Client: My target is NrdH-redoxin from Methanomicrobiales: MGAGFIVYTLEFCPRCEILKEFLSNRQISYTIADMSSAKALTELRMNGVFVQEAPVLQSGKKFLTSKDLFTGDQVNEETVLQLC

My starting antibody Fv is: VH: DVQLQESGPSLVKPSQTLSLTCSVTGDSDGPGSWSWIRKFPGNRLEYMGYVNVFGVTHYNPSLKSRISITRDTSKNQYYLDLNSVTTEDTATYYCANLKHGYWGQGTLVTVSA VL: DIVLTQSPATLSVTPGNSVSLSCRASQSVSKHLHWYQQKSHESPRLLIKAASERLSGIPSRFSGSGSGTDFTLSINSVETEDFGMYFCQQTYLNTLTFGGGTKLEIK

The two are predicted to dock like this:
């Protein structure tokens, strides 16, 4: 059992909604961080994450970007589940 | 209070570029996406595009390469350019922050020879 | 694109009566469906976001329900100030779309 995920989101982000539904359907807990906030940007930058696209998924010190998480509008299930 | 106001020409000739400015004052809630929406005669609303806090844009595919949305964050202004207009582009143009439900008053642009 | 179909196109009602407005999406938008009111010569006014969340300052006679593809805006005891156009809008996909509107008018 992990500490849960942090999902970094932006306004008008279909992939963010798809990821949240993916996690919820699998009963995986997460919290939300506003990716446009100074706090979230600082955390991402401190961990070497330099993207301008949401979502970003964090589990502990591991980060997956939107490019890592998706093929089209489909969540890359194996990639996400490996963080569990 | 946040206030949005559209400005620009009310009459544009076919084949020209329609250029509008959205001025935002009274910012209090931090960043968001700023959208352009237009309303045609007959009450049809069409999303045109947005620009987010990072300057990343998304455009309605129906407008393809005709549309450009840019910003000047030092002036808190957001710009719409629509190239090669026709009479079918006659509409009331709004800028909006859809997250918070803030809309400008709208500006009617008529495309006519 | 996600097509939003609003019905009826026009709804005539006597003040004091209740009405329901329908919005149907061509594919699921989950709860990312929003309701706007627009009166003549005014900007759209956001009433309900996320299917059922009434914004501050919106009278309690307005309520929203639904999820997925079928959504309803309900107005209990319509008042004269409520007449005008009502639009639904989805923000589930990046290409945002609006419904064609329902005109609420006095009977």
């Amino acid at each position: 059992m992990g500490a849960g995920f942090i999902v970094y989101t932006l306004e008008f982000c279909p992939r963010c909604e798809i990821l949240k539904e993916f996690l919820s359907n699998r009963q995986i807990s997460y919290t939300i961080a506003d990716m446009s906030s100074a706090k979230a940007l600082t955390e991402l930058r401190m961990n070497g994450v330099f993207v301008q696209e949401a979502p970003v998924l964090q589990s502990g010190k591991k980060f997956l970007t939107s490019k890592d998480l998706f093929t089209g509008d489909q969540v890359n299930e194996e990639t996400v589940l490996q963080l569990c | 209070d946040v206030q949005l106001q559209e400005s620009g020409p009310s009459l544009v000739k076919p084949s020209q570029t329609l250029s509008l400015t959205c001025s935002v004052t009274g910012d209090s809630d931090g960043p968001g996406s700023w959208s352009w929406i237009r309303k045609f005669p007959g009450n049809r609303l069409e999303y045109m595009g947005y620009v987010n806090v990072f300057g990343v844009t998304h455009y309605n595919p129906s407008l393809k390469s005709r549309i450009s949305i840019t910003r000047d964050t030092s002036k808190n202004q957001y710009y719409l350019d629509l190239n090669s207009v026709t009479t079918e582009d006659t509409a009331t143009y709004y800028c909006a922050n859809l997250k918070h439900g803030y809309w400008g008053q709208g500006t009617l642009v008529t495309v006519s020879a | 694109d996600i097509v939003l179909t609003q019905s009826p196109a026009t709804l005539s009602v006597t003040p004091g009566n209740s009405v329901s407005l329908s919005c149907r999406a061509s594919q699921s938008v989950s709860k990312h469906l929003h309701w706007y009111q627009q009166k003549s010569h005014e900007s759209p006014r956001l009433l309900i976001k996320a299917a059922s969340e009434r914004l501050s300052g919106i009278p309690s006679r307005f309520s929203g329900s639904g999820s997925g593809t079928d959504f309803t805006l309900s107005i209990n005891s319509v008042e004269t100030e409520d007449f005008g156009m009502y639009f639904c809008q989805q923000t589930y996909l990046n290409t945002l779309t609006f419904g064609g509107g329902t005109k609420l008018e006095i009977k």

Where do they meet?

Consultant: Mostly at target loops. With each chain numbered sequentially, target Phe12 sits among heavy-chain Ser33, Tyr50 and Leu98 and light-chain Thr91 and Leu96. Heavy-chain CDR-H2 covers the patch around target Met35, while light-chain CDR-L1 reaches the helix bearing target Glu17 and Glu21. All structures and outcomes here are computed, not measured.

Client: Light-chain T91F/Y92K alters CDR-L3, where the threonine rests on target Phe12 and the tyrosine grazes Pro14 and Ile18. Is it a downgrade?

Consultant: Yes, a predicted downgrade, with no reliable pose. Phenylalanine may crowd target Phe12, but either mutation could be responsible.

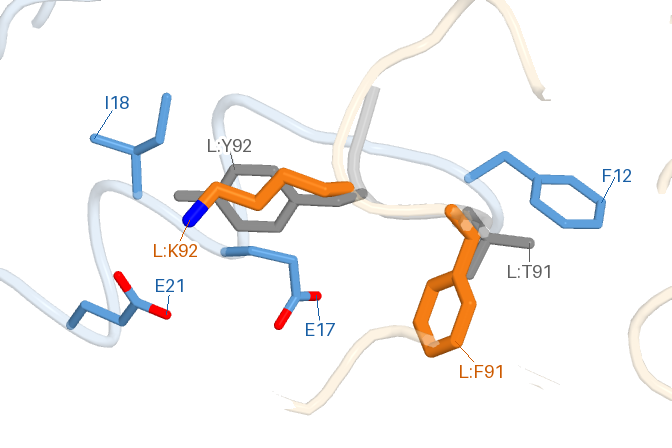
Light-chain T91F/Y92K, old side chains gray and new orange, is overlaid near target Phe12, Glu17, Ile18 and Glu21 in blue. Only one of the repeated predictions is pictured each time, with dashes for its possible hydrogen bonds; a bond that most other predictions lack is treated as absent in the text.

Client: Heavy-chain Tyr50 in CDR-H2 contacts target Phe12, and light-chain Leu93 brushes target Pro14. True or false: heavy-chain Y50I with light-chain L93V boosts affinity.

Consultant: False; predicted affinity falls, and the pose is uncertain. Both side chains shrink, possibly loosening the fit.

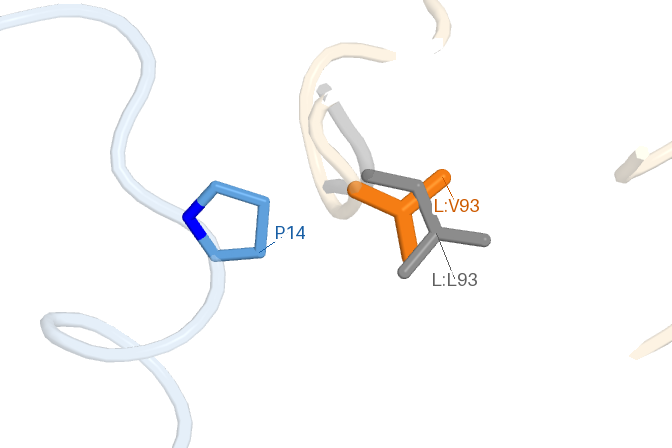
Light-chain L93V is overlaid beside target Pro14.

Client: Heavy-chain Ser35 in CDR-H1 skims target Phe12, as light-chain Tyr92 does target Pro14 and Ile18. What happens with heavy-chain S35D plus light-chain Y92F?

Consultant: Binding likely weakens, and no clear pose emerges. Burying a charge near target Phe12 could be costly, though the lost hydroxyl may also matter.

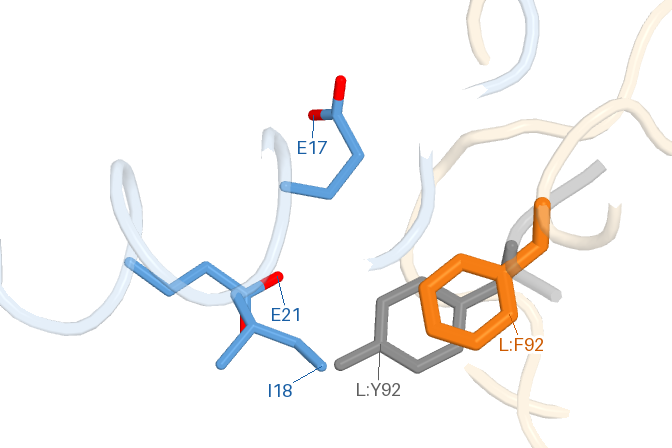
Light-chain Y92F appears with target Glu17, Ile18 and Glu21.

Client: Is heavy-chain S33T, at a CDR-H1 serine lying against target Phe12, a step down?

Consultant: No, a predicted upgrade, so it becomes the parent, the design that new mutations build on. Threonine keeps that contact and adds a hydrogen bond to target Glu11, perhaps because its methyl orients the hydroxyl.

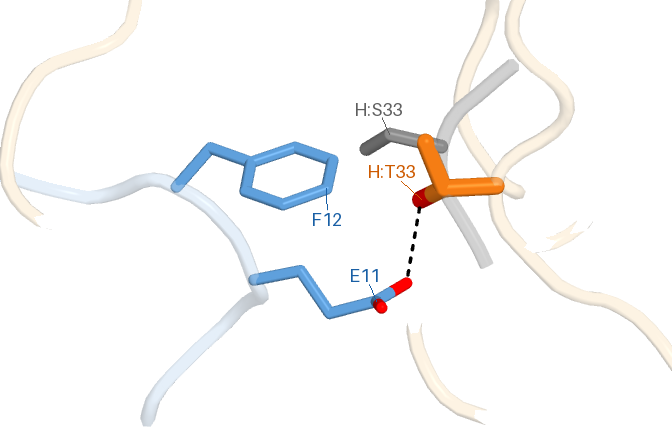
Heavy-chain S33T is shown with target Glu11 and Phe12.

Client: Heavy-chain Phe54 in CDR-H2 nestles among target Leu10, Met35, Leu41 and Gln52. True or false: F54Q raises affinity.

Consultant: False; modelled affinity drops sharply, with no dependable pose. Polar glutamine is probably a poor substitute for a ring on this largely hydrophobic patch.

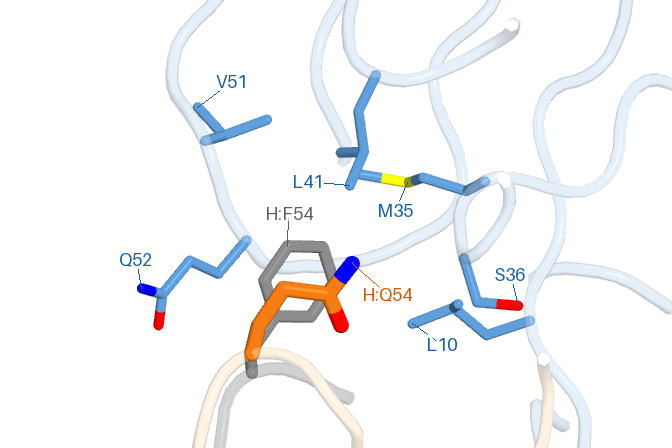
Heavy-chain F54Q is drawn with target Leu10, Met35, Leu41 and Gln52.

Client: Nearby, heavy-chain Val56 just reaches target Gln52. What does V56H do to binding?

Consultant: It likely stays put, and the parent is kept. Histidine lies more fully against target Gln52, to no evident benefit.

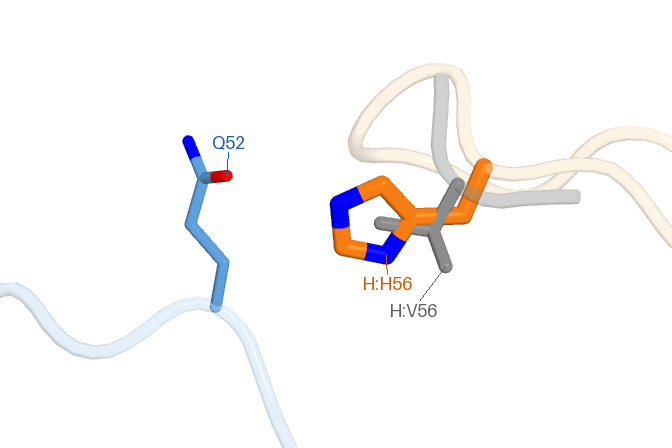
Heavy-chain V56H appears beside target Gln52.

Client: Heavy-chain F54W enlarges the ring contacting target Leu10, Met35, Leu41 and Gln52. Should I consider that a downgrade?

Consultant: Yes, a large predicted one, without a reliable pose. Taken with glutamine, this suggests the patch needs both hydrophobicity and roughly phenylalanine's size.

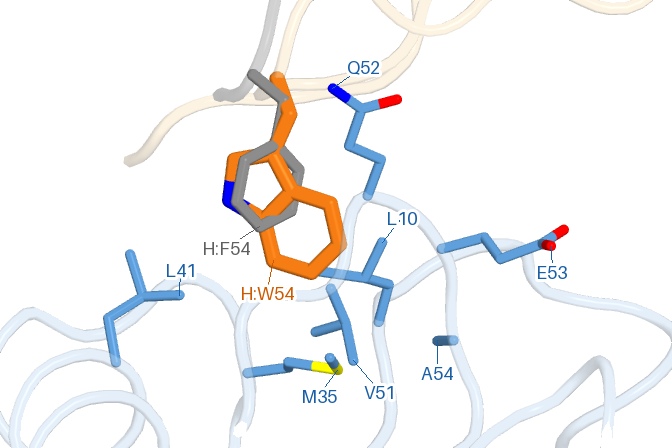
Heavy-chain F54W is shown among target Leu10, Met35, Leu41 and Gln52.

Client: Heavy-chain Pro31 in CDR-H1 grazes target Ser36, and light-chain Leu96 in CDR-L3 meets target Phe12. True or false: heavy-chain P31F with light-chain L96P improves affinity.

Consultant: True, predicted affinity rises, making this the parent. The new proline still meets target Phe12, the phenylalanine only brushes target Glu11 and Ser36, and heavy-chain Asp29 gains a hydrogen bond to target Ala38's backbone. The loops may settle differently, but neither mutation can be credited alone.

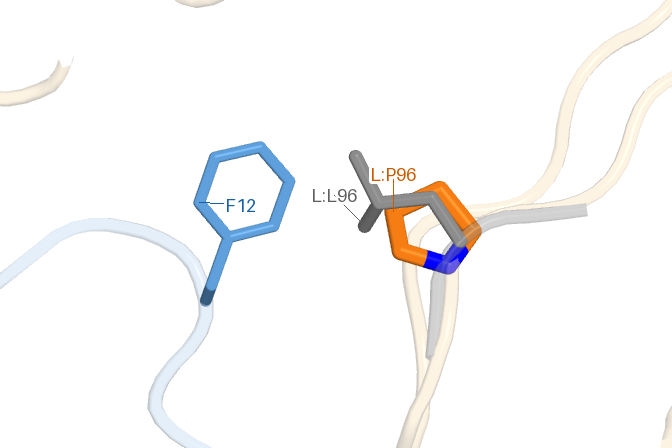
Light-chain L96P appears beside target Phe12.

Client: Heavy-chain Gly32 skims target Ser36, while light-chain His32 in CDR-L1 lies against target Glu17 and hydrogen-bonds to it. What happens with heavy-chain G32F plus light-chain H32Y?

Consultant: Binding likely falls steeply, and the pose is unresolved. Added bulk at either position could be to blame.

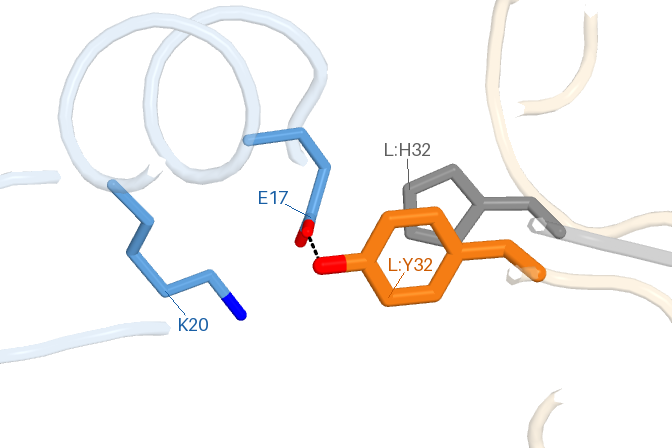
Light-chain H32Y is drawn with target Glu17 and Lys20.

Client: Is heavy-chain G32A alone, at that same glycine near target Ser36, a downgrade?

Consultant: Yes, a severe one in the predictions, with no trustworthy pose. Even a methyl seems too much, suggesting tight space or a backbone shape that needs glycine.

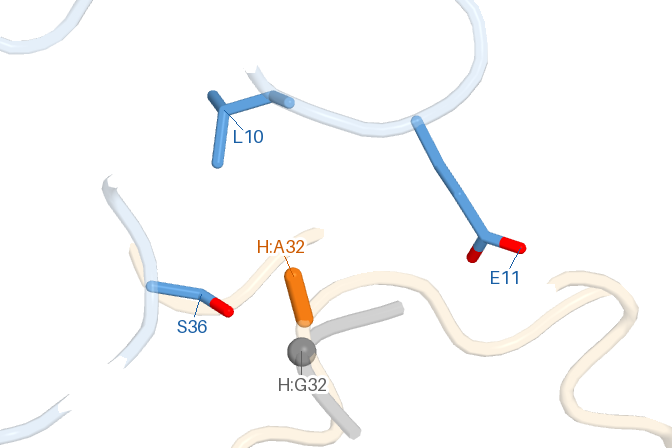
Heavy-chain G32A appears with target Leu10, Glu11 and Ser36.

Client: Heavy-chain Asp29 hydrogen-bonds to target Ala38's backbone, and light-chain Asn94 in CDR-L3 currently has no stable contact. True or false: heavy-chain D29I with light-chain N94H boosts affinity.

Consultant: True, computed affinity rises greatly, and both carry forward. Histidine settles on target Pro14. Isoleucine makes no lasting contact, but heavy-chain Phe31 now covers target Ser37, Ala38 and Leu41. This packing may outweigh the losses, which include heavy-chain Thr33's packing against target Phe12 and heavy-chain Lys99's backbone hydrogen bond to target Glu11. Each mutation's share is unknown.

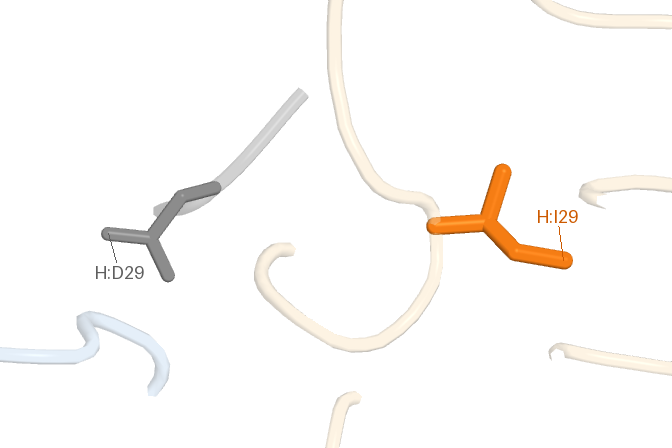
Heavy-chain D29I is shown in overlay, with no target residue close enough to draw.

Client: What happens with heavy-chain F31G/T33S plus light-chain L93S? On the target, the phenylalanine covers Ser37, Ala38 and Leu41, the threonine grazes Glu11 and Phe12, and the leucine now contacts Pro14 and Glu17.

Consultant: Binding likely declines. All three replacements make only glancing contact, and heavy-chain Gly32 loses the backbone hydrogen bond it has with target Ser36 in the parent. Light-chain Tyr92 gains contact with target Pro14, apparently too little to compensate.

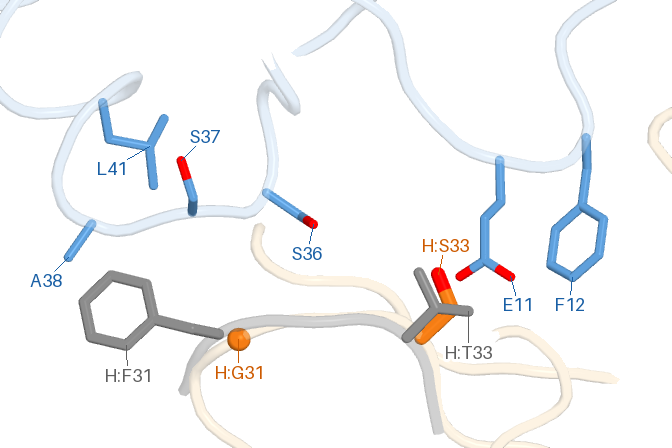
Heavy-chain F31G/T33S appears with target Glu11, Phe12, Ser37, Ala38 and Leu41.

Client: Light-chain His94 rests on target Pro14. Is H94F a downgrade?

Consultant: No, essentially a lateral move by prediction, so histidine stays. Phenylalanine leaves target Pro14 and merely brushes Phe12; the contacts don't explain why that costs nothing.

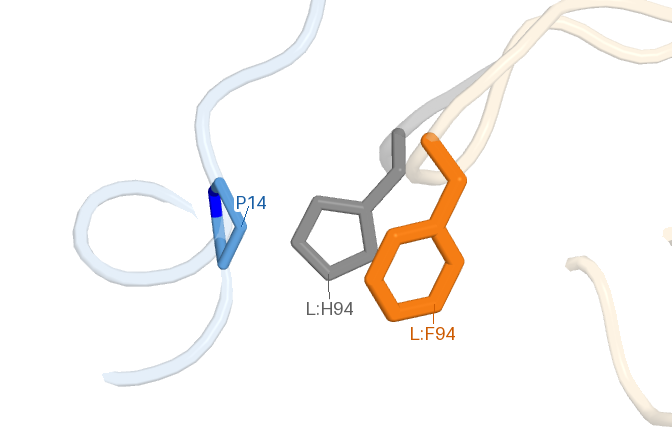
Light-chain H94F is drawn with target Pro14.

Client: Heavy-chain Val56 now lacks steady contact, light-chain His32 hydrogen-bonds to target Glu17, and light-chain Thr91 meets target Phe12. True or false: heavy-chain V56I with light-chain H32Q/T91S raises affinity.

Consultant: True, expected affinity goes up, and this candidate becomes the parent. On the target, isoleucine grazes Gln52, glutamine touches Glu17 without the hydrogen bond, and serine keeps Phe12. These contacts don't explain the gain or single out a mutation.

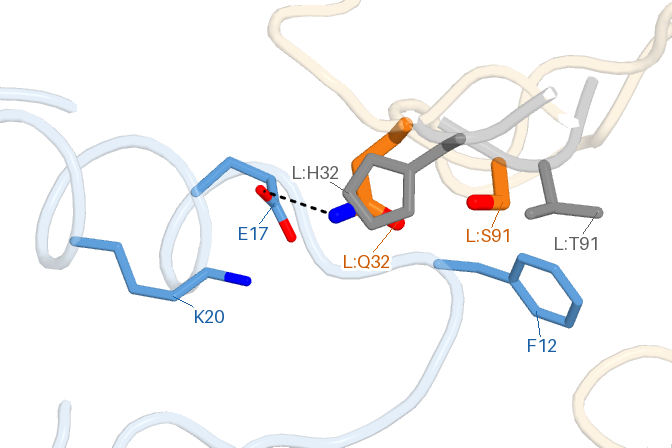
Light-chain H32Q/T91S appears with target Phe12, Glu17 and Lys20.

Client: Light-chain Ser91 and Pro96 both flank target Phe12. What does S91L/P96L do to binding?

Consultant: It likely holds level, leaving the parent unchanged. Both leucines contact target Phe12. Heavy-chain Thr33 hydrogen-bonds to target Glu11, heavy-chain Ile56 closes on target Gln52, and light-chain Tyr92 replaces light-chain His94 against target Pro14. It may be an even trade.

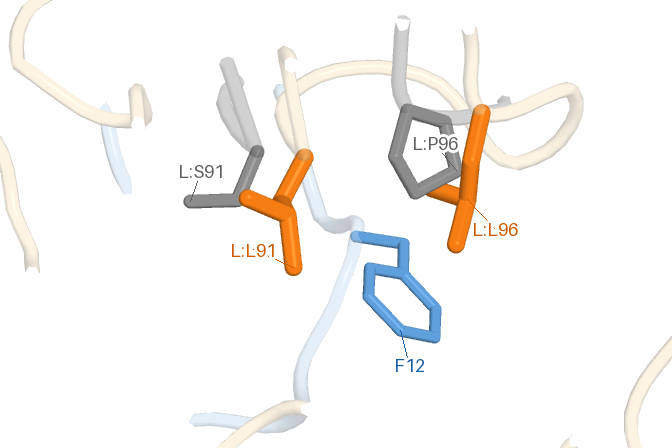
Light-chain S91L/P96L is shown around target Phe12.

Client: Heavy-chain Tyr50 also lies against target Phe12. Is Y50T a step down?

Consultant: Yes, a predicted downgrade. Threonine still reaches that ring, heavy-chain Thr33 gains contact with target Glu11, and light-chain Tyr92 hydrogen-bonds to target Glu21. Tyrosine's broad aromatic surface probably matters more, consistent with the candidate carrying heavy-chain Y50I.

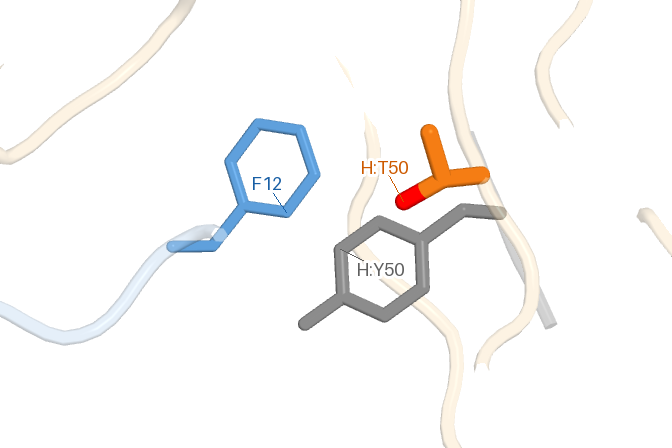
Heavy-chain Y50T appears beside target Phe12.

Client: Heavy-chain Gly32 hydrogen-bonds to target Ser36, backbone to backbone, and heavy-chain Thr33 skims target Glu11 and Phe12. True or false: G32S/T33L boosts affinity.

Consultant: False; modelled affinity plunges. Leucine presses on target Phe12, but serine loses the backbone bond and heavy-chain Phe31 leaves target Ser37. Given heavy-chain G32A, replacing glycine is the likelier cause.

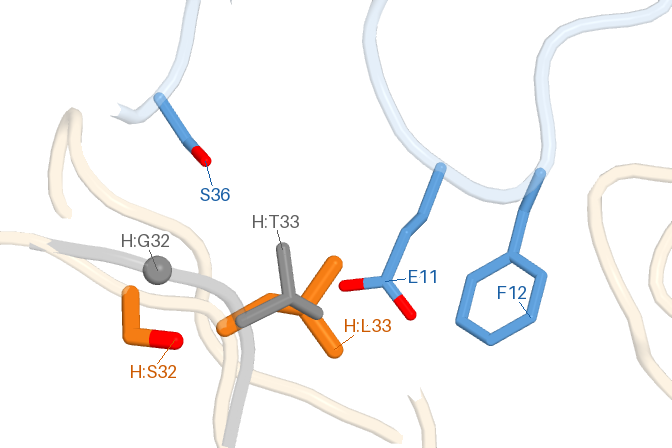
Heavy-chain G32S/T33L is drawn with target Glu11, Phe12 and Ser36.

Client: What happens with heavy-chain F54K/K99F plus light-chain Y92L? The original phenylalanine fills the target's Met35 patch, the CDR-H3 lysine has a backbone hydrogen bond to target Glu11 and a salt bridge to target Asp34, and the tyrosine contacts target Glu17.

Consultant: Binding likely drops heavily, with no credible pose. Putting charge on a hydrophobic patch and removing a salt bridge could both hurt, though the three mutations can't be separated.

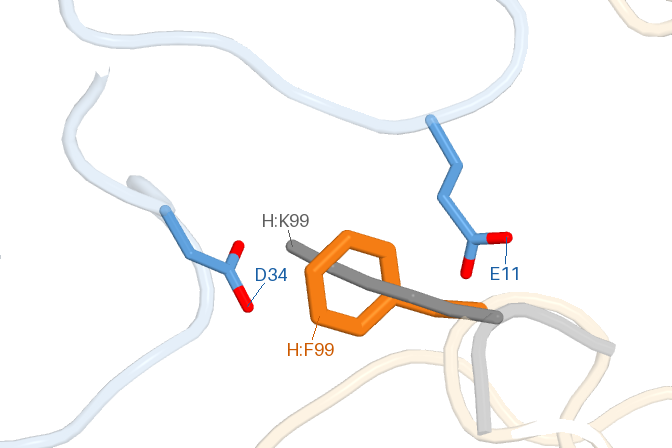
Heavy-chain K99F is overlaid near target Glu11 and Asp34.

Client: Which design is best overall?

Consultant: The one carrying heavy-chain D29I/P31F/S33T/V56I and light-chain H32Q/T91S/N94H/L96P. It has a confidently modelled interface and is predicted to bind far better than the start: VH: DVQLQESGPSLVKPSQTLSLTCSVTGDSIGFGTWSWIRKFPGNRLEYMGYVNVFGITHYNPSLKSRISITRDTSKNQYYLDLNSVTTEDTATYYCANLKHGYWGQGTLVTVSA VL: DIVLTQSPATLSVTPGNSVSLSCRASQSVSKQLHWYQQKSHESPRLLIKAASERLSGIPSRFSGSGSGTDFTLSINSVETEDFGMYFCQQSYLHTPTFGGGTKLEIK

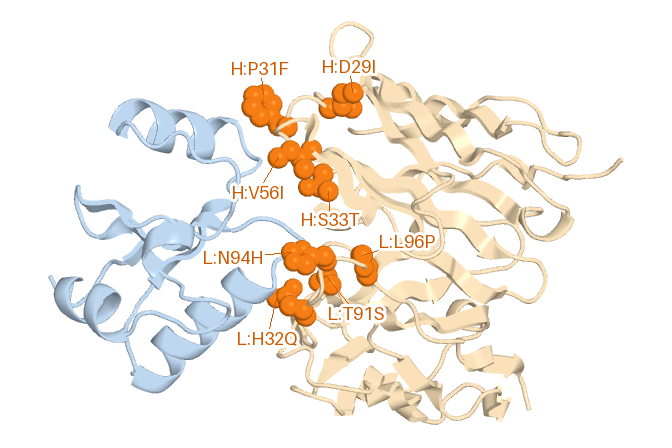
The final complex shows the target pale blue, the binder pale orange and the mutated side chains as orange spheres.

Client: So what does this target want from a binder?

Consultant: The predictions favor enclosing target Phe12 with aromatic heavy-chain Tyr50, hydrophobic heavy-chain Leu98, and light-chain positions 91 and 96, where serine with proline does about as well as two leucines. They favor heavy-chain Phe54 on the target's Met35 patch, heavy-chain Phe31 over target Ala38 and Leu41, and heavy-chain Gly32 against target Ser36. Threonine beats serine at heavy-chain 33, and heavy-chain Lys99 supplies a positive charge for target Asp34, though it is never varied alone. Light-chain Gln32 and Tyr92 meet target Glu17, while light-chain His94, which tolerates phenylalanine, contacts target Pro14 and hydrogen-bonds to Phe12's backbone.

They argue against any side chain at heavy-chain 32, a polar or larger residue at heavy-chain 54, and trading heavy-chain Tyr50's ring for a small branched side chain.